# Side-chain edits to a minibinder against dynein light chain roadblock

## The starting design

The starting design was a 64-residue minibinder, modelled with its first helix lying across a helix and several strands of the eukaryotic dynein light chain roadblock. All structures and binding outcomes here were computed, not measured.

Target sequence: MSEVEATLQRINGHTGVLGTIIVNDEGEPVRATTVCNKDGTPVEDQVGTVKQYAELIPQLAQMARNMVRDLDPGNDLNFLRIRSLHHEIMVHSDPEFTLIVIQNPEATE

Starting binder sequence: QELNEEEELSEKEEEKILIILIQMLIIILIQDYNGGNGGDDEEEVKEELEELEKELEKVKKKLQ

Predicted starting complex, target first:
């Protein structure tokens, strides 16, 4: 198991984490853990779910990055956290890769 | 036959990915600690953070 895979599993093993996805700058998932429902069971459509996150999240992150740069040109986006009714989505990225961590919000409170 | 459609990565790409993964682990642990979830576990969390920061610096050196 590579260091990338081992570290990915460390994140995915953290309390409340439902899934972890790494996306390249073309919107392609390059690594993903099994994405789970809040009860711990795998979501039925793993490929479709991973593709959906990989397509949508980097677009939002780029918009946030543009906003941060527009407000302060010497600044940059470092970390984005989105809390929805059922999930918390943590996003950390650089120009080449976007890391998406999906978490049960009840486990983080 | 299990098919993992993982994209092949260069060594440089793997190191860049590893850096962002370790940084996310640090972010997660800090959030848990500041959120009060780390009460009796304070020393254990600090040790884990120190190990992660050491690992992060090790990977950054490999990328240089």
């Amino acid at each position: 198991m590579s260091e990338v895979e081992a570290t990915l599993q460390r994140i995915n093993g953290h309390t409340g984490v439902l899934g972890t996805i790494i996306v390249n700058d073309e919107g392609e998932p390059v690594r993903a853990t099994t994405v789970c429902n809040k009860d711990g069971t795998p979501v039925e459509d793993q490929v479709g779910t991973v593709k959906q996150y990989a397509e949508l999240i980097p677009q939002l992150a780029q918009m946030a990055r543009n906003m941060v740069r527009d407000l302060d040109p010497g600044n940059d986006l470092n970390f984005l956290r989105i809390r929805s009714l059922h999930h918390e989505i943590m996003v950390h990225s650089d120009p080449e890769f976007t890391l998406i961590v999906i978490q049960n919000p009840e486990a983080t409170e | 036959q299990e098919l993992n459609e993982e994209e092949e990565l260069s060594e440089k790409e793997e190191e860049k990915i590893l850096i962002i993964l370790i940084q996310m682990l640090i972010i997660i642990l800090i959030q848990d600690y500041n959120g009060g979830n780390g009460g009796d576990d304070e020393e254990e969390v600090k040790e884990e953070l120190e190990e992660l920061e050491k690992e992060l610096e090790k990977v950054k050196k490999k990328l240089q």

Binder residues Ile17, Ile20, Leu21 and Met24 covered a largely hydrophobic surface that included target Val4, Ile11, Ile22, Phe97 and Leu99. The binder's N-terminal loop reached target Val30 and Arg31, while Glu55 in its second helix formed a salt bridge with target Arg10. Each variant was made from, and compared with, the best binder so far, called the baseline.

## Leu21Ala

Leu21Ala matched the baseline in predicted binding. In the first helix, leucine had contacted target Val4, Thr7, Leu8, Ile11, Ile22 and Leu99, whereas alanine reached only Thr7. Binder Met24 and Leu25 picked up contacts, which may have compensated. The edit was not kept.

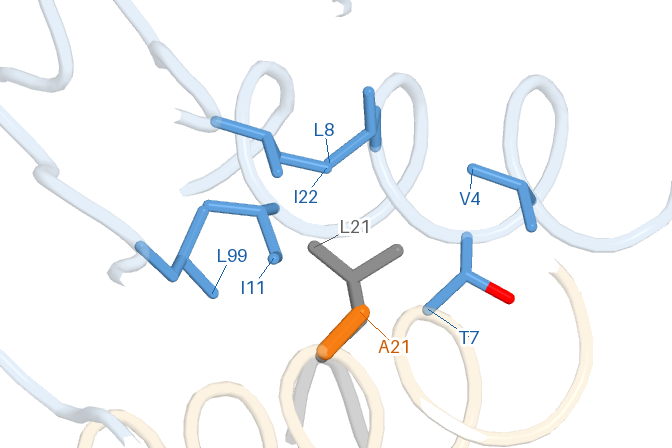
Leu21Ala, with the old side chain in gray, the new one in orange, and target Val4, Thr7, Leu8, Ile11, Ile22 and Leu99 in blue. Throughout, dashed lines are the polar contacts of just the one model drawn; a bond that most other predictions lack is treated as absent in the text.

## Lys62Asp

The Lys62Asp variant's modelled grip was no tighter or looser than before. This second-helix lysine had only grazed target Glu3, and aspartate made no lasting contact, so the charge reversal probably lay too far out to matter. Lysine stayed.

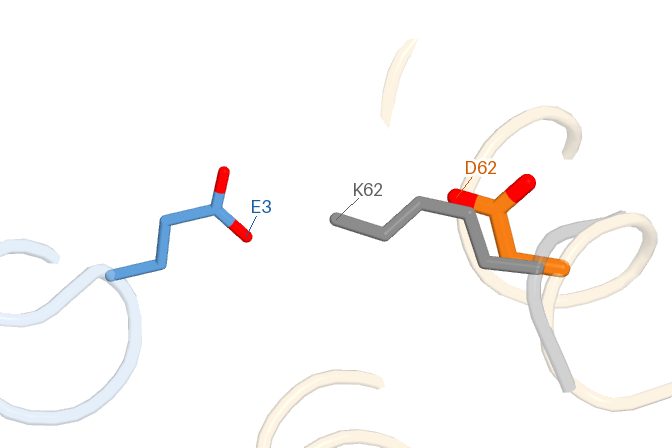
Lys62Asp beside target Glu3.

## Glu6Asp

Glu6Asp left predicted binding essentially unchanged. The loop glutamate had formed a salt bridge with target Arg31, which the shorter aspartate did not maintain. That ion pair apparently contributed little, as is common near solvent. The edit was set aside.

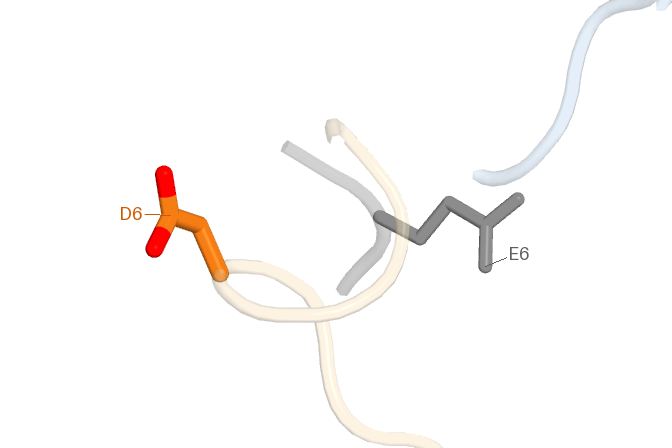
Glu6Asp, with the old binder laid onto the new pose and no target residue near enough to draw.

## Leu21Arg

Leu21Arg was predicted to underperform the baseline by a wide margin and was discarded. The binder could no longer be placed reliably, leaving no new contacts to interpret. Since alanine had been tolerated, the likely cause was forcing a long, charged side chain among target Val4, Leu8, Ile11, Ile22 and Leu99, where it would shed water with little in return.

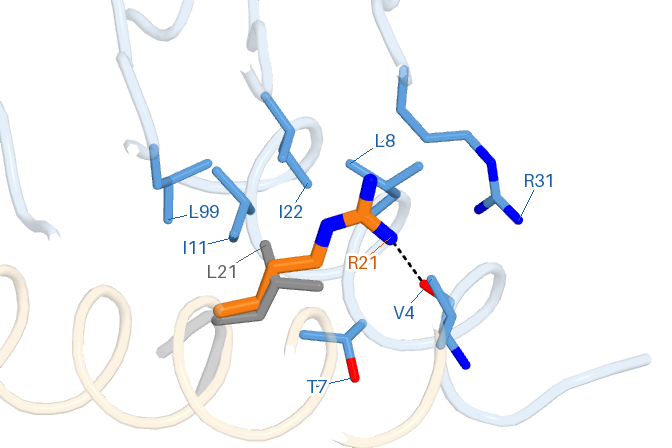
Leu21Arg with target Val4, Thr7, Leu8, Ile11, Ile22, Arg31 and Leu99.

## Ile20Met and Gln31Glu

With Ile20Met and Gln31Glu, both in the first helix, the computed grip was about as tight as before. Methionine kept isoleucine's contacts with target His92, Asp94, Phe97 and Leu99 and added Ser93. Glutamate replaced a hydrogen bond to target Arg81 with a salt bridge. These plausible additions brought no net benefit, and neither was kept.

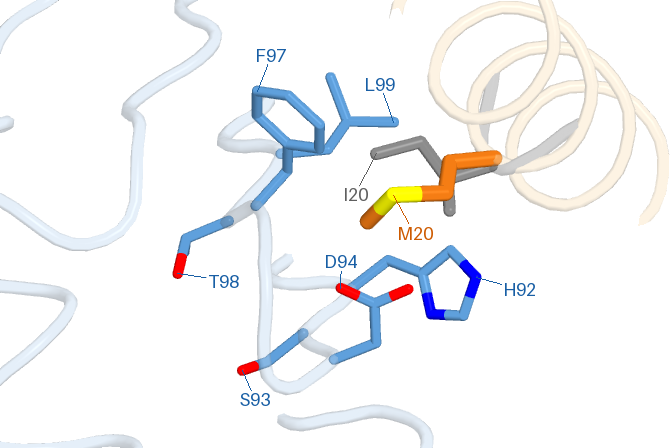
Ile20Met with target His92, Ser93, Asp94, Phe97, Thr98 and Leu99.

## Glu13Ile and Ile20Glu

Glu13Ile with Ile20Glu made for a worse predicted binder. First-helix position 13 touched target Phe97 either way. Binder Glu20 hydrogen-bonded to target His92, but gave up packing against Phe97 and Leu99 and sat near the negative Asp94. Repulsion and lost hydrophobic contact could explain the decline, although the edits were not separated. Both were dropped.

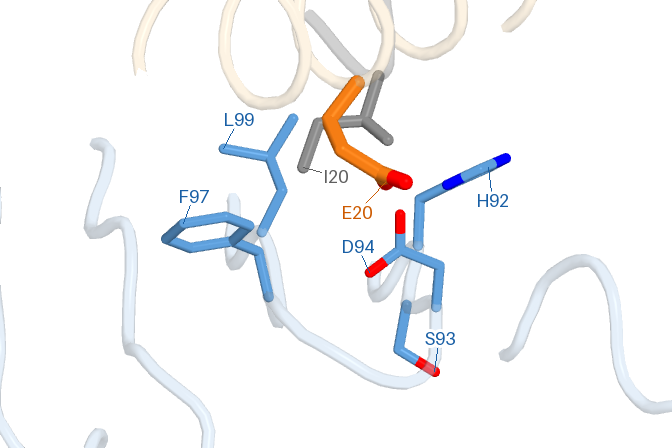
Ile20Glu with target His92, Ser93, Asp94, Phe97 and Leu99.

## Ile28Val and Lys62Tyr

The Ile28Val and Lys62Tyr pair underperformed the baseline in the prediction. In the first helix, the smaller valine retained target His14 but lost Met90, while the tyrosine found no stable partner. The lost packing was the more visible explanation, though a cost from tyrosine could not be excluded. Neither edit was kept.

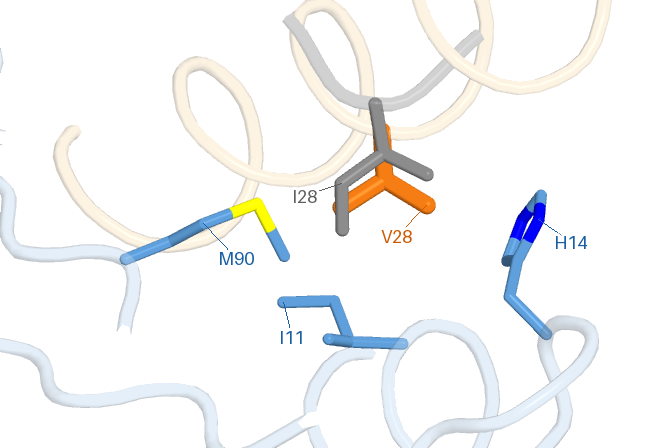
Ile28Val with target Ile11, His14 and Met90.

## Glu7Ile and Ile20Leu

The variant carrying Glu7Ile and Ile20Leu had a tighter predicted grip and became the baseline. In the loop, binder Glu7 had hydrogen-bonded to target Asn24 but lay near the like-charged Glu28. Isoleucine still packed against target Val30, and its backbone formed a hydrogen bond to Arg31. Binder Leu20 gained target Ser93 in place of Leu99, keeping His92, Asp94 and Phe97. Relief of repulsion in the loop may have helped, as may the reshaped helix contact.

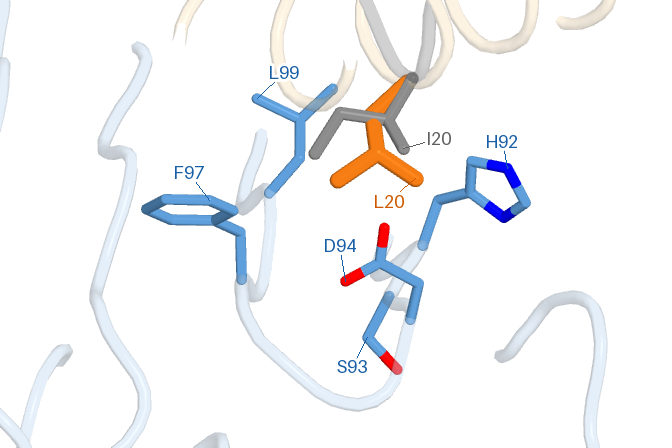
Ile20Leu with target His92, Ser93, Asp94, Phe97 and Leu99.

## Leu9Trp

Leu9Trp made for a worse binder in the model. The loop leucine had rested against target Arg31, whereas tryptophan lay against Val30. Binder Ile7 lost its backbone hydrogen bond to target Arg31, and binder Ile17 lost contact with target Ile22, suggesting that the bulky ring displaced its surroundings. Leucine was retained.

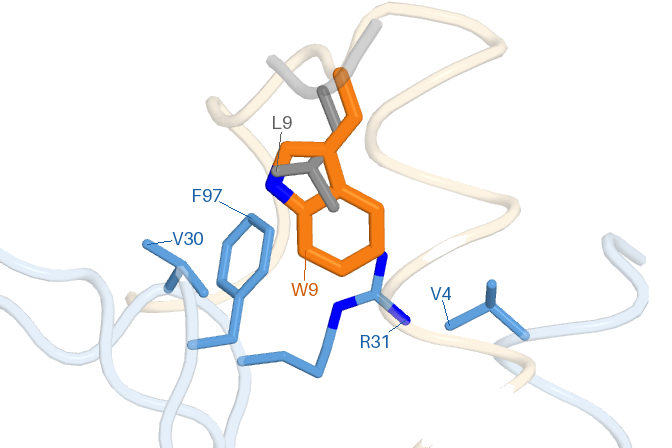
Leu9Trp with target Val4, Val30, Arg31 and Phe97.

## Glu2Val and Leu18Met

Together, Glu2Val and Leu18Met were predicted to outperform the baseline, and both were carried forward. Binder Glu2 had lacked a consistent partner, but valine packed against target Ala32, Thr33 and Thr34. In the first helix, methionine touched target Glu3, Val4 and Thr7, just as leucine had. An extra nonpolar anchor for the loop was a plausible reason, but neither edit was tested alone.

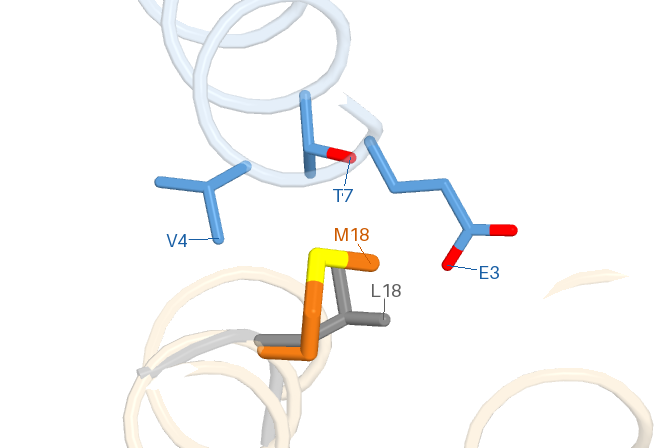
Leu18Met with target Glu3, Val4 and Thr7.

## Leu21Met

The Leu21Met variant's expected grip was about the same as before. Methionine preserved all of leucine's contacts except target Ile22, consistent with a site that accepted nonpolar side chains of several sizes. Leucine remained.

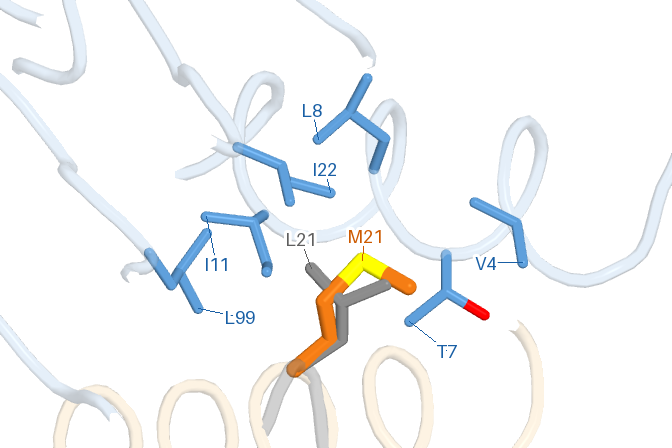
Leu21Met with target Val4, Thr7, Leu8, Ile11, Ile22 and Leu99.

## Leu25Ile

Leu25Ile gave a binder of similar predicted strength. Both isomers packed from the first helix against target Arg10 and Ile11, so the position of the branch seemed unimportant. The edit was not adopted.

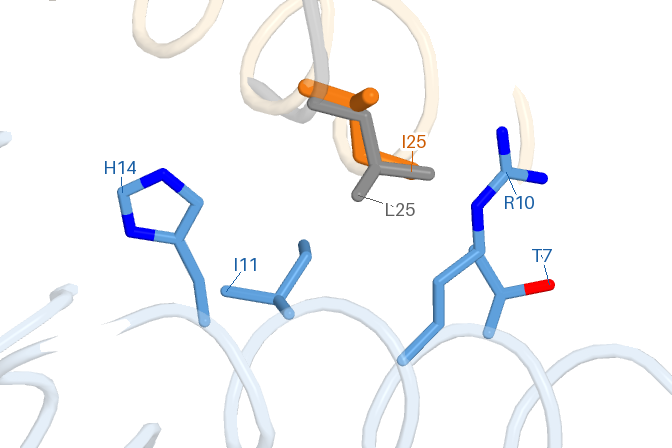
Leu25Ile with target Thr7, Arg10, Ile11 and His14.

## Ile27Val

Ile27Val matched the baseline in computed binding and was not kept. The shorter first-helix side chain still reached target Phe79, which may have been enough. Nearby contacts shifted without net effect, including loss of the hydrogen bond from binder Gln23 to target His92.

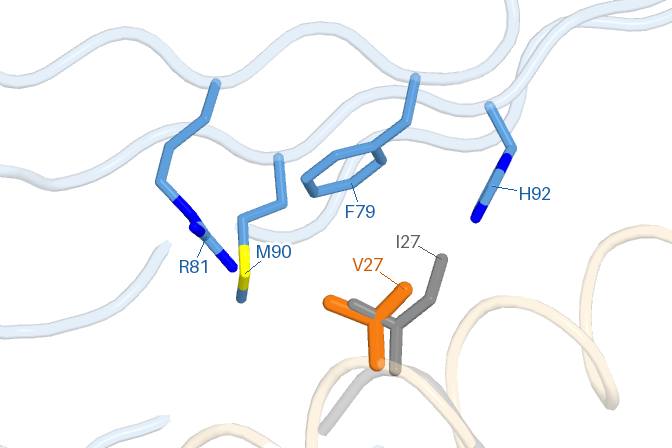
Ile27Val with target Phe79, Arg81, Met90 and His92.

## Gly35Arg

Gly35Arg tightened the predicted grip and entered the baseline. Near the end of the first helix, glycine had made no persistent contact. Arginine formed a salt bridge with target Glu88, and binder Asn37 gained contact with target Thr15. These gains apparently outweighed the nearby positive charges of target Arg81 and Arg83. Replacing flexible glycine may also have steadied the helix.

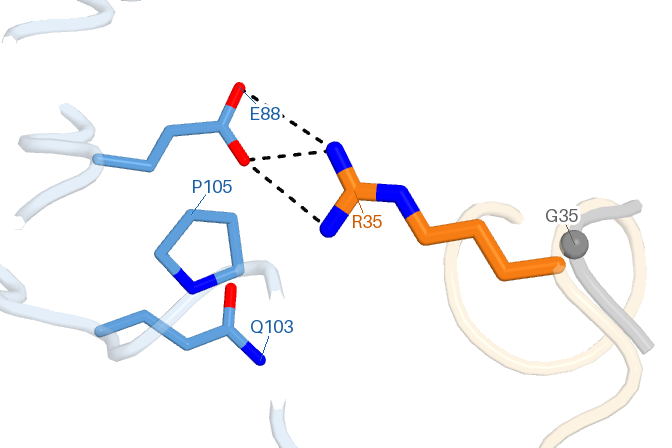
Gly35Arg with target Glu88, Gln103 and Pro105.

## Ile7Trp and Asp32Thr

Ile7Trp with Asp32Thr made for a weaker predicted binder, and both were dropped. Tryptophan kept isoleucine's contacts and added a hydrogen bond to the backbone of target Pro29. However, binder Val2 lost target Ala32 and Thr34, and binder Glu6 lost its salt bridge. In the first helix, threonine did not preserve aspartate's hydrogen bond to target His14. Loop disturbance, that missing bond or both could have been responsible.

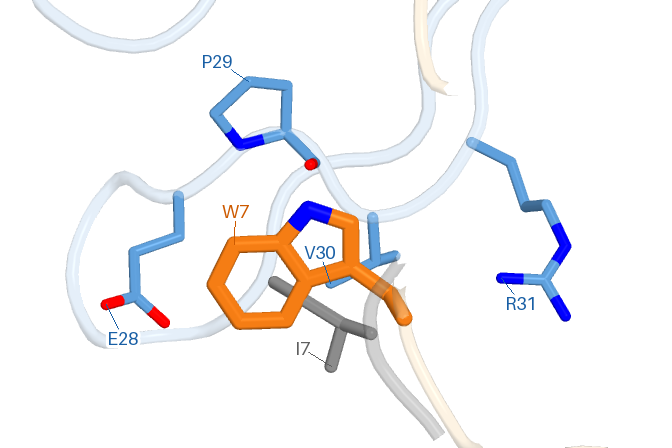
Ile7Trp with target Glu28, Pro29, Val30 and Arg31.

## Gln1Ser

Gln1Ser was predicted to match the baseline. The terminal glutamine had only brushed target Gln46 and Val47, and serine held no regular contact, so there was probably little to lose. Glutamine stayed.

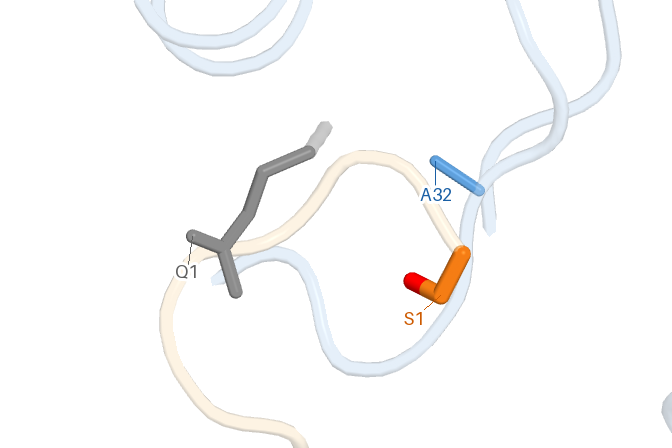
Gln1Ser near target Ala32, with the old binder laid onto the new pose.

## The final design

The best design combined Glu2Val, Glu7Ile, Leu18Met, Ile20Leu and Gly35Arg. It was predicted to bind far better than the starting design, with a confidently modelled interface.

Final binder sequence: QVLNEEIELSEKEEEKIMILLIQMLIIILIQDYNRGNGGDDEEEVKEELEELEKELEKVKKKLQ

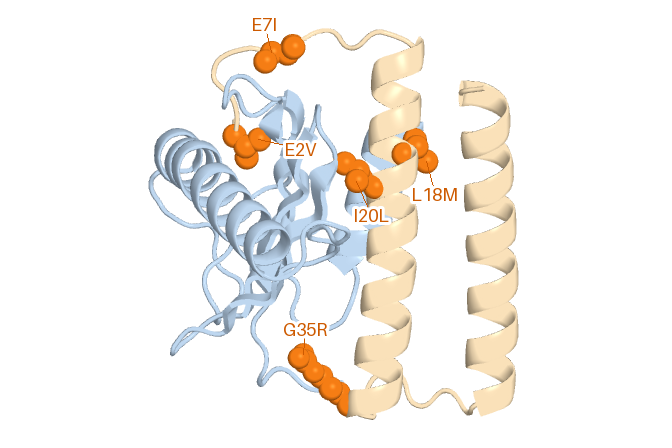
The whole final complex, with the target in pale blue, the binder in pale orange and side chains that differ from the start as orange spheres.

## What the predictions favored

The predictions favored a helix presenting a hydrophobic face to the target, built from binder Ile17, Met18, Leu20, Leu21, Met24, Leu25, Ile27 and Ile28. Position 21 tolerated alanine or methionine, position 25 isoleucine and position 27 valine. Toward the helix end, the favored contacts were polar: binder Arg35 paired with target Glu88, and binder Asp32 with target His14. Gly35Arg was the only edit to improve predicted binding on its own.

In the binder's N-terminal loop, the models favored medium-sized nonpolar side chains at positions 2, 7 and 9, lying along target residues 28 to 34, although the gains at 2 and 7 came in paired edits.

The clearest things to avoid were arginine at binder position 21 and tryptophan at position 9. Paired edits also argued, less directly, against glutamate at 20, tryptophan at 7, shortening Ile28 and replacing Asp32 with threonine. Overall, the predictions favored an uncharged hydrophobic center, a loop free of bulky rings and complementary charge at the rim.